# Antibody Fv variants against a Butyricimonas plasmid stabilization protein

Target, plasmid stabilization protein from Butyricimonas: MEVIWTKKAIESFKELAFYLNNSFGKDITASIIGKVTRRVNDLLRNPLLGKEYESSNFLKYEFRFFVINKQTKVFYFIQGEFVYIVLVFDVRQDIRRIHEMLSSIK

Starting Fv template, numbered sequentially along each chain: VH: EVQLVESGGGLVKPGGSLRLSCAASGFTFSNYSMHWVRQTPEKRLEWVATILLGGGYTYFPDSVKGRFTISRDNAKNSLYLQMNSLRAEDTAVYYCARLVRFAERYSGEAMGVWGQGTTVTVSS VL: DIVMTQTPLSLSVTPGQPASISCKSSQRPPIEDASNALNWYLQKPGQSPQLLIYYVSNRASGVPDRFSGSGSGTDFTLKISRVEAEDVGVYYCMQRSQFPFTFGGGTKVEIK

This is the structural model for those sequences.
């Protein structure tokens, strides 16, 4: 598989990195960012490693996600030769926004 | 330091074959998809092949599909391009490339690495 | 196939002046929100191409902040706020949103 990051994924990843650095400093930020990066690379070998997002009835794509440190969810879908990273979400934010954000992916 | 070094270019007649090699160093080769990109005498850049991490999946544009084969040996950190049924329009400088991934800026790795190129000339 | 059209074909710029290069794709990729998989490369004289910008607007390591990228959909722009002598070369855009990956035709930048 190849990987593509959507605009929303990039924006949310940058927001996470900024939040972590301001709240916990650069060492913790580097650790969490490194774990996200490694798990994304694992998708290229095993794209089905994430859990299915069960509320796909109203969504255009069959989203999957994995969790880092019980706090960071990374959402993606698979289409053709590509794994699309669509959202990096910290569960300490309002989790009701996840479905809305996924429904906006075009 | 991340490096990609191509070799195997040369002069060949139309219908002939050539095998290009790319030696990789300074990174975990097996963790990356690898690519061949060529630059024509008119200075146009054309993607010509992709091979995924494990080597089981390959991709080609229609212009070379069925004539070119890409392979890799992860134990030797090596990438190969087998070019068959060569045509005059295949004349180019061939680059081995590792294309950038988004999150690499946060890992401290070199981003988007190309080799120096090897020249293939197809002429009667 | 997605055709990438660059304009202008060449620029002659006085040192310290801005430059702007346009890259337009012939179609949106199948996944519209992934159209941002667009890179910019610089090929200096006698060198292989090197990455400047990836995913529309992200500068590669070591690229000066006078380089900026923007755009969305089918329209993308590379700007150089103040051109320096070391910026001479041919600039290429590349889409990797779908196979086949395709490059723009290039824009030669020269110093006046």
């Amino acid at each position: 598989m190849e990987v593509i990051w959507t605009k929303k994924a990039i924006e949310s990843f940058k927001e996470l990195a900024f939040y972590l650095n301001n709240s916990f400093g650069k060492d913790i930020t580097a650790s969490i960012i490194g774990k996200v990066t490694r798990r994304v690379n694992d998708l290229l070998r095993n794209p089905l490693l994430g859990k299915e997002y069960e509320s796909s009835n109203f969504l255009k794509y069959e989203f999957r996600f994995f969790v880092i440190n019980k706090q960071t969810k990374v959402f993606y879908f698979i289409q053709g030769e590509f794994v699309y990273i669509v959202l990096v979400f910290d569960v300490r934010q309002d989790i009701r926004r996840i479905h809305e954000m996924l429904s906006s992916i075009k | 330091e991340v490096q990609l070094v191509e070799s195997g270019g040369g002069l060949v007649k139309p219908g002939g074959s050539l095998r290009l090699s790319c030696a990789a160093s300074g990174f975990t080769f097996s963790n990356y998809s690898m690519h061949w990109v060529r630059q024509t005498p008119e200075k146009r850049l054309e993607w010509v092949a992709t091979i995924l991490l494990g080597g089981g999946y390959t991709y080609f544009p229609d212009s070379v599909k069925g004539r070119f084969t890409i392979s890799r040996d992860n134990a030797k950190n090596s990438l190969y391009l087998q070019m068959n049924s060569l045509r005059a329009e295949d004349t180019a400088v061939y680059y081995c490339a590792r294309l950038v991934r988004f999150a690499e800026r946060y890992s401290g790795e070199a981003m988007g690495v190309w080799g120096q190129g090897t020249t293939v000339t197809v002429s009667s | 196939d997605i055709v990438m059209t660059q304009t202008p074909l060449s620029l002659s710029v006085t040192p310290g002046q801005p430059a702007s290069i346009s890259c337009k794709s012939s179609q949106r990729p199948p996944i519209e929100d992934a159209s941002n998989a667009l890179n910019w490369y610089l090929q200096k004289p006698g060198q292989s191409p090197q990455l400047l910008i990836y995913y529309v607007s992200n500068r590669a390591s070591g690229v000066p902040d006078r380089f900026s990228g923007s755009g969305s959909g089918t329209d993308f722009t590379l700007k150089i706020s103040r051109v320096e002598a070391e910026d001479v070369g041919v600039y290429y855009c590349m889409q990797r949103s779908q196979f086949p990956f395709t490059f723009g035709g290039g824009t030669k930048v020269e110093i006046k």

All structures and outcomes here are computed, not measured.

## 1. Heavy Ser30Glu and Phe102Asp

Heavy Ser30 in CDR-H1 hydrogen-bonds through its backbone to target Arg45, while heavy Phe102 in CDR-H3 lies against target Trp5, Ile10, Phe13 and Lys14. The mutant scores far below the template and has no reliable placement. Pushing a carboxylate into a largely hydrophobic patch is the likelier cause, though neither mutation is isolated.

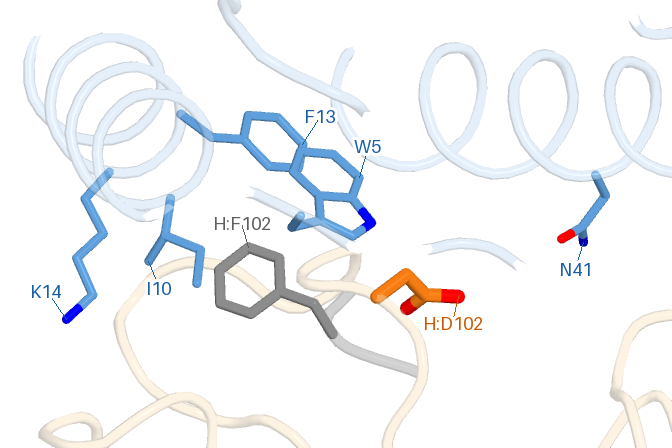
Heavy Phe102Asp, with the old side chain gray, the new one orange, and target Trp5, Ile10, Phe13 and Lys14 blue. Throughout, dashed lines are the polar contacts of just the one model drawn; a bond that most other predictions lack is treated as absent in the text.

## 2. Heavy Leu53Met and light Asn36Tyr

Heavy Leu53 in CDR-H2 touches target Leu44 and Arg45. Light Asn36 in CDR-L1 hydrogen-bonds to the target Trp5 backbone and rests against Thr6 and Lys7. The modelled interface deteriorates sharply, leaving the new contacts uncertain. Tyrosine may be too bulky to replace a small amide so near the backbone, but methionine could contribute.

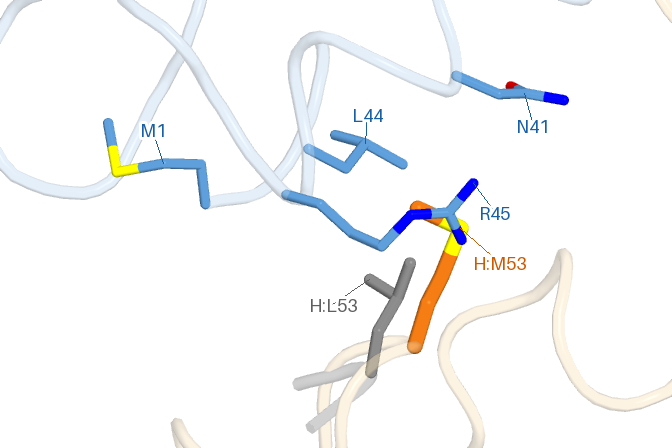
Heavy Leu53Met beside target Leu44 and Arg45.

## 3. Light Ile31Arg

Light Ile31 in CDR-L1 sits among target Tyr61, Phe77 and Tyr84. Arginine comes out far behind in the prediction, with no dependable pose. A long, charged side chain probably fits this aromatic cluster poorly.

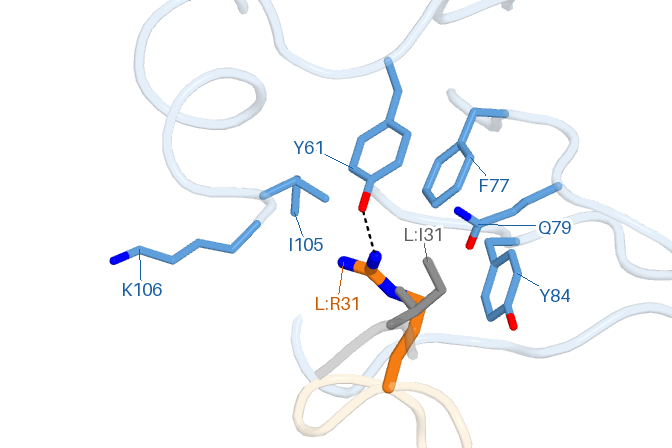
Light Ile31Arg among target Tyr61, Phe77 and Tyr84.

## 4. Light Tyr55Phe

Light Tyr55 in CDR-L2 leans on target Trp5 and Ile10 and hydrogen-bonds to the Trp5 backbone. This mutant scores far below the template, and its position on the target is unresolved. Phenylalanine lacks only the hydroxyl, which suggests that the hydrogen bond matters and the ring alone is insufficient.

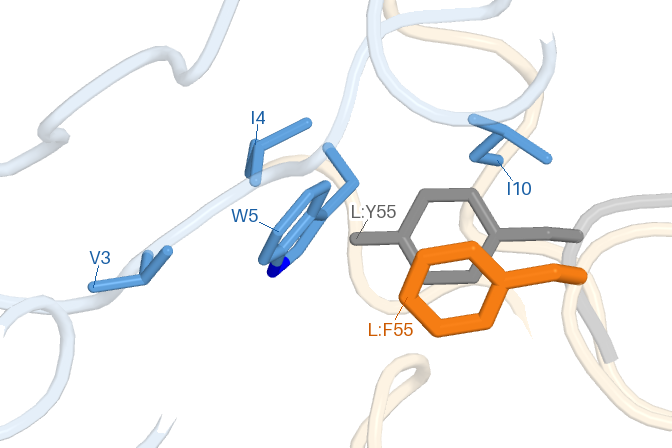
Light Tyr55Phe with target Trp5 and Ile10.

## 5. Heavy Leu53Tyr and Tyr106Ser

Heavy Leu53 meets target Leu44 and Arg45, and heavy Tyr106 in CDR-H3 covers target Phe13 and Ile33. The modelled interface deteriorates severely, and no trustworthy arrangement emerges. Serine probably leaves hydrophobic surface uncovered, while the new tyrosine may crowd its neighbours.

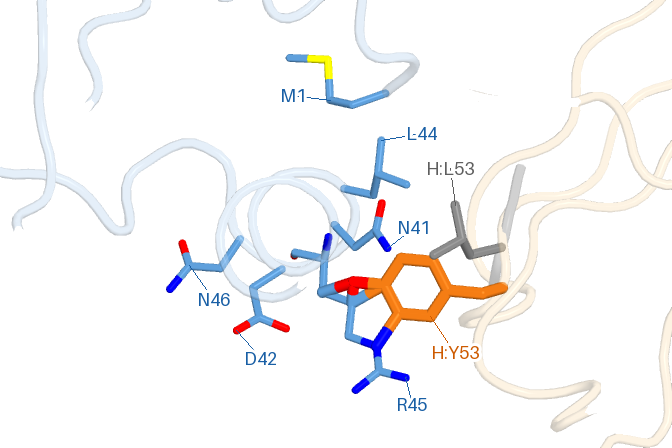
Heavy Leu53Tyr near target Asn41, Leu44 and Arg45.

## 6. Heavy Leu52Trp and light Asp33Gly

Heavy Leu52 in CDR-H2 contacts target Met1 and Glu2. Light Asp33 in CDR-L1 touches target Thr6 and Lys106 and hydrogen-bonds to the backbones of Lys7 and Lys106. The pair falls far behind in the prediction and cannot be placed with confidence. Tryptophan may be too large, or glycine may loosen the loop while removing side-chain contacts.

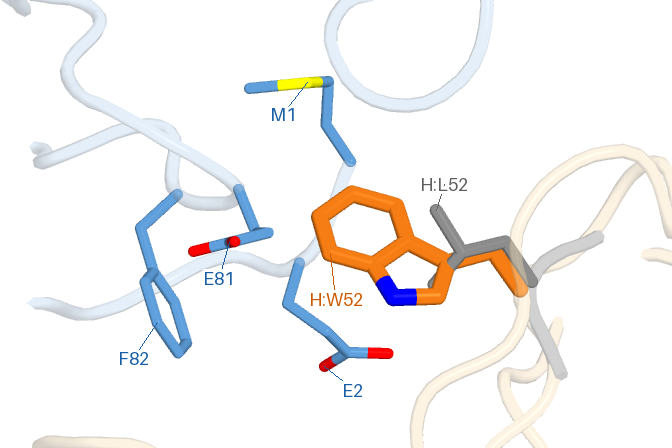
Heavy Leu52Trp laid onto the template's pose, with target Met1, Glu2, Glu81 and Phe82.

## 7. Heavy Asn31Asp, Ser33Asn and Ser107Leu

In CDR-H1, heavy Asn31 hydrogen-bonds to target Arg45, and heavy Ser33 to target Glu2. Heavy Ser107 in CDR-H3 has no lasting contact. The mutant scores above the template and replaces it.

Heavy Asp31 now forms a salt bridge with target Arg45. Heavy Asn33 keeps the bond to target Glu2 and adds one to the Met1 backbone, while heavy Leu107 reaches target Thr37. Complementary charge, a longer polar side chain and added nonpolar surface could each help, but their shares are unknown.

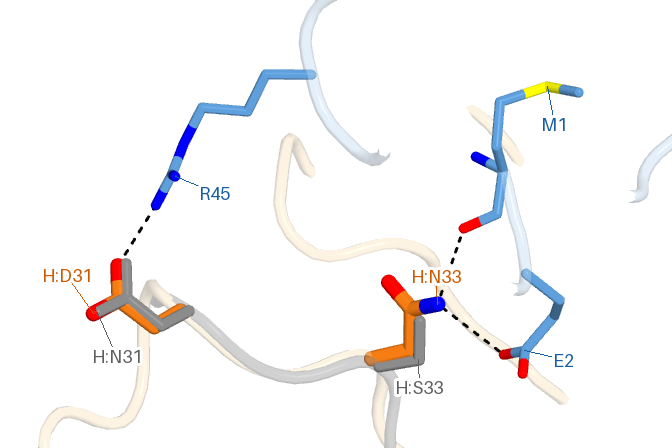
Heavy Ser33Asn and Asn31Asp with target Met1, Glu2 and Arg45.

## 8. Light Ile31Leu, Arg96Asp and Phe101Ser

Light Ile31 occupies the target's aromatic cluster. In CDR-L3, light Arg96 forms a salt bridge with target Glu2 and hydrogen-bonds to the Val3 backbone, and light Phe101 touches target Phe82. Together the mutations score far below the template, with no credible pose. Aspartate plausibly repels target Glu2, although the lost ring and leucine's different branching may also cost something.

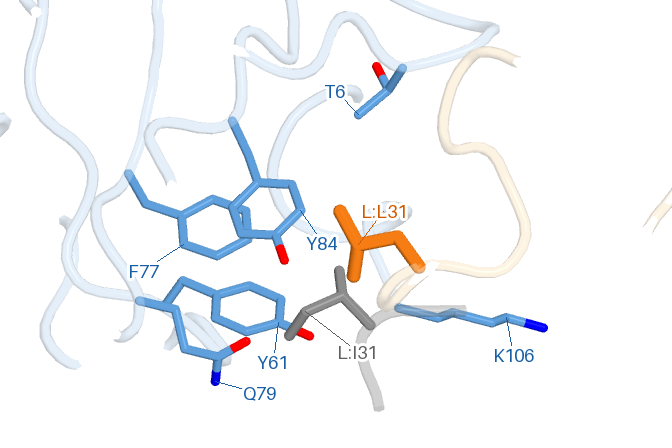
Light Ile31Leu with target Tyr61, Phe77 and Tyr84.

## 9. Heavy Leu53Gln and light Glu32Thr

Heavy Leu53 rests on target Leu44 and Arg45. Light Glu32 in CDR-L1 lies against target Lys106, their backbones hydrogen-bonded. The modelled interface deteriorates. Glutamine keeps both neighbours, and threonine keeps the backbone bond but loses the packing. Either that loss or a polar amide beside target Leu44 could be responsible.

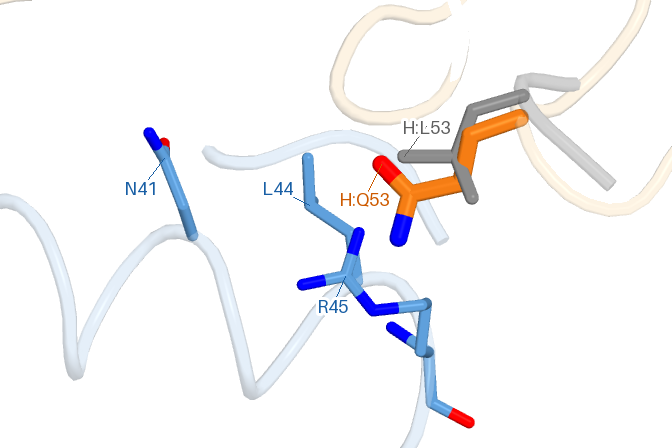
Heavy Leu53Gln beside target Asn41, Leu44 and Arg45.

## 10. Light Ile31Val

Light Ile31, touching target Tyr61, Phe77 and Tyr84, is shortened by one carbon. Valine comes out ahead in the prediction and joins the template. It keeps target Phe77 and Tyr84 but gives up Tyr61, while light Ala34 gains contact with target Ile4. A smaller, still hydrophobic side chain may let the loop settle more comfortably.

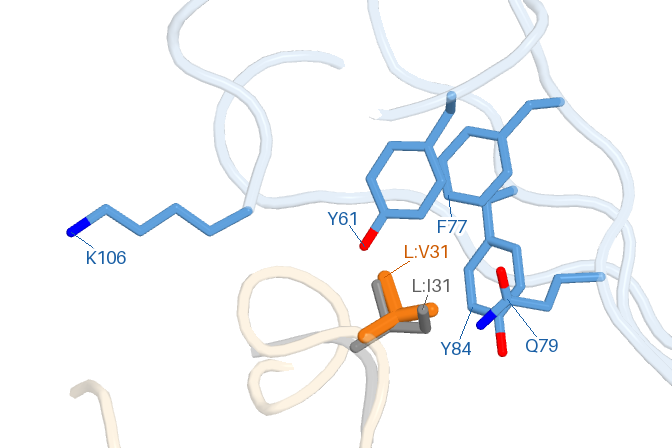
Light Ile31Val among target Tyr61, Phe77 and Tyr84.

## 11. Light Arg96Ile

Light Arg96 pairs with target Glu2 and hydrogen-bonds to the Val3 backbone. The mutant scores below the template. Isoleucine only grazes target Ile4 and Phe82, and light Ala34 loses its contact with target Ile4. The likely cost is the two polar interactions, which a hydrocarbon side chain cannot supply.

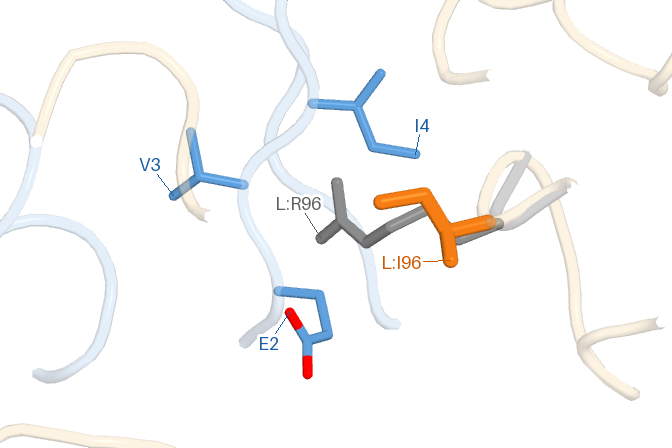
Light Arg96Ile with target Glu2, Val3 and Ile4.

## 12. Heavy Ser30Asp and light Tyr55Leu

The heavy Ser30 backbone bonds to target Arg45. In this template, light Tyr55 touches target Ile4, Trp5 and Ile10 and still bonds to the Trp5 backbone. The modelled interface deteriorates greatly, and its geometry is uncertain. Losing the tyrosine hydroxyl may be enough, as mutant 4 suggests, so the effect of aspartate remains unknown.

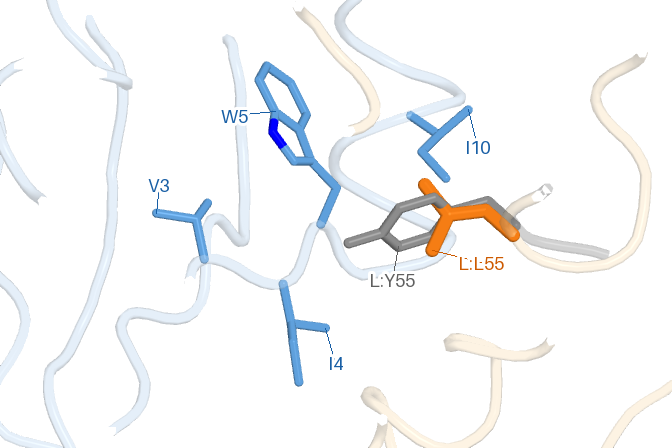
Light Tyr55Leu near target Ile4, Trp5 and Ile10.

## 13. Light Val31Asp

Light Val31 nestles against target Phe77 and Tyr84. Aspartate lands far behind in the prediction, without a reliable pose. Both charges have now fared badly here, probably because shielding a charged group from water among these rings is costly.

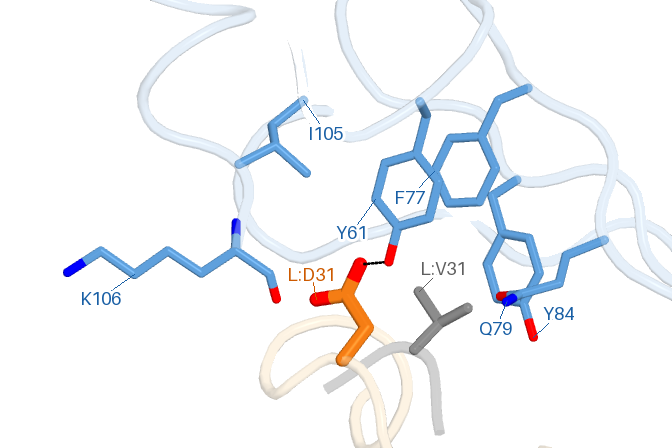
Light Val31Asp with target Tyr61, Phe77 and Tyr84.

## 14. Heavy Leu52Asn and light Phe99Leu

Heavy Leu52 now touches only target Met1, and light Phe99 in CDR-L3 lies against target Glu81 and Phe82. The modelled interface improves, and both mutations enter the template.

Asparagine makes no persistent contact, while leucine keeps both partners. Light Phe101 gains target Glu2, and light Ala34 loses target Ile4. These contacts do not clearly explain the gain, and neither mutation can be credited alone.

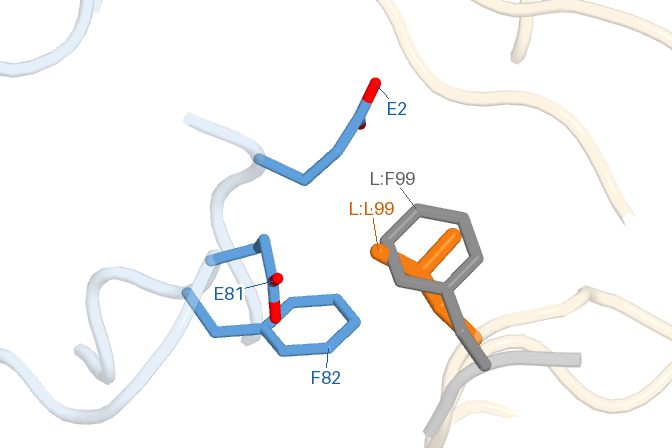
Light Phe99Leu beside target Glu2, Glu81 and Phe82.

## 15. Heavy Leu107Phe and light Asp33Arg

Heavy Leu107 spans target Ile33, Gly34 and Thr37. Light Asp33 touches target Thr6 and Lys106 and bonds to the latter's backbone. The mutant scores far below the template.

Phenylalanine holds no stable contact, and arginine bonds to the target Ser104 backbone instead. Light Glu32 loses its backbone bond to target Lys106, though heavy Phe102 gains contact with target Lys14. The ring may fit the helix poorly, or the longer, oppositely charged arginine may disturb the pairing of CDR-L1 with the target chain's end.

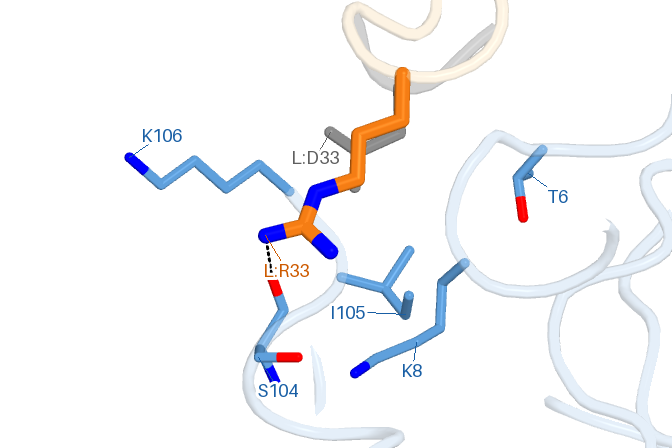
Light Asp33Arg with target Thr6, Ser104 and Lys106.

## The final template

Mutant 14 is the best overall and comes out far ahead of the start in the prediction. It carries heavy Asn31Asp, Ser33Asn, Leu52Asn and Ser107Leu, with light Ile31Val and Phe99Leu.

Final sequence: VH: EVQLVESGGGLVKPGGSLRLSCAASGFTFSDYNMHWVRQTPEKRLEWVATINLGGGYTYFPDSVKGRFTISRDNAKNSLYLQMNSLRAEDTAVYYCARLVRFAERYLGEAMGVWGQGTTVTVSS VL: DIVMTQTPLSLSVTPGQPASISCKSSQRPPVEDASNALNWYLQKPGQSPQLLIYYVSNRASGVPDRFSGSGSGTDFTLKISRVEAEDVGVYYCMQRSQLPFTFGGGTKVEIK

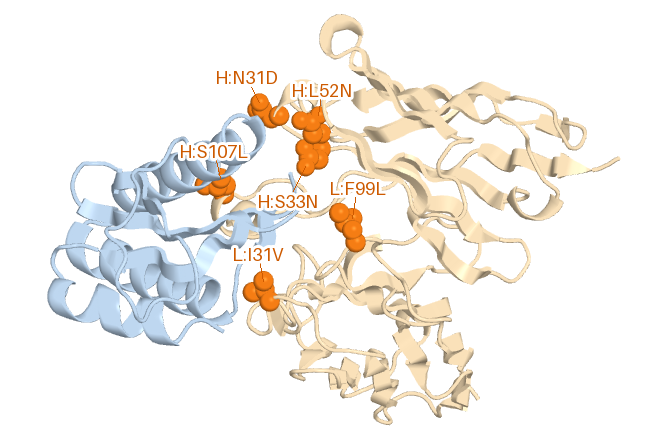
The final complex, with the target pale blue, the binder pale orange and side chains that differ from the start as orange spheres.

## What the predictions favor

Single mutations give the clearest preferences. Light 31 favors a compact hydrophobic residue against target Phe77 and Tyr84, with valine ahead of isoleucine. Light 55 favors tyrosine, whose hydroxyl can reach the target Trp5 backbone, and light 96 favors arginine opposite target Glu2.

Combined mutations give less certain support to heavy Asp31 facing target Arg45, heavy Asn33 at target Met1 and Glu2, and heavy Leu107 on the helix around target Thr37. The favored design also keeps aromatic heavy Phe102 and Tyr106 around target Phe13, and nonpolar heavy Leu53 beside target Leu44. Short, polar light Asp33 and Asn36 bond to the target backbone, while hydrophobic light Leu99 and Phe101 meet target Phe82.

The predictions argue against either charge at light 31, removing the light Tyr55 hydroxyl, or breaking the light Arg96 salt bridge. More tentatively, they disfavor small polar replacements for the CDR-H3 aromatics and bulky residues at heavy 52, 53 and 107 or light 33 and 36.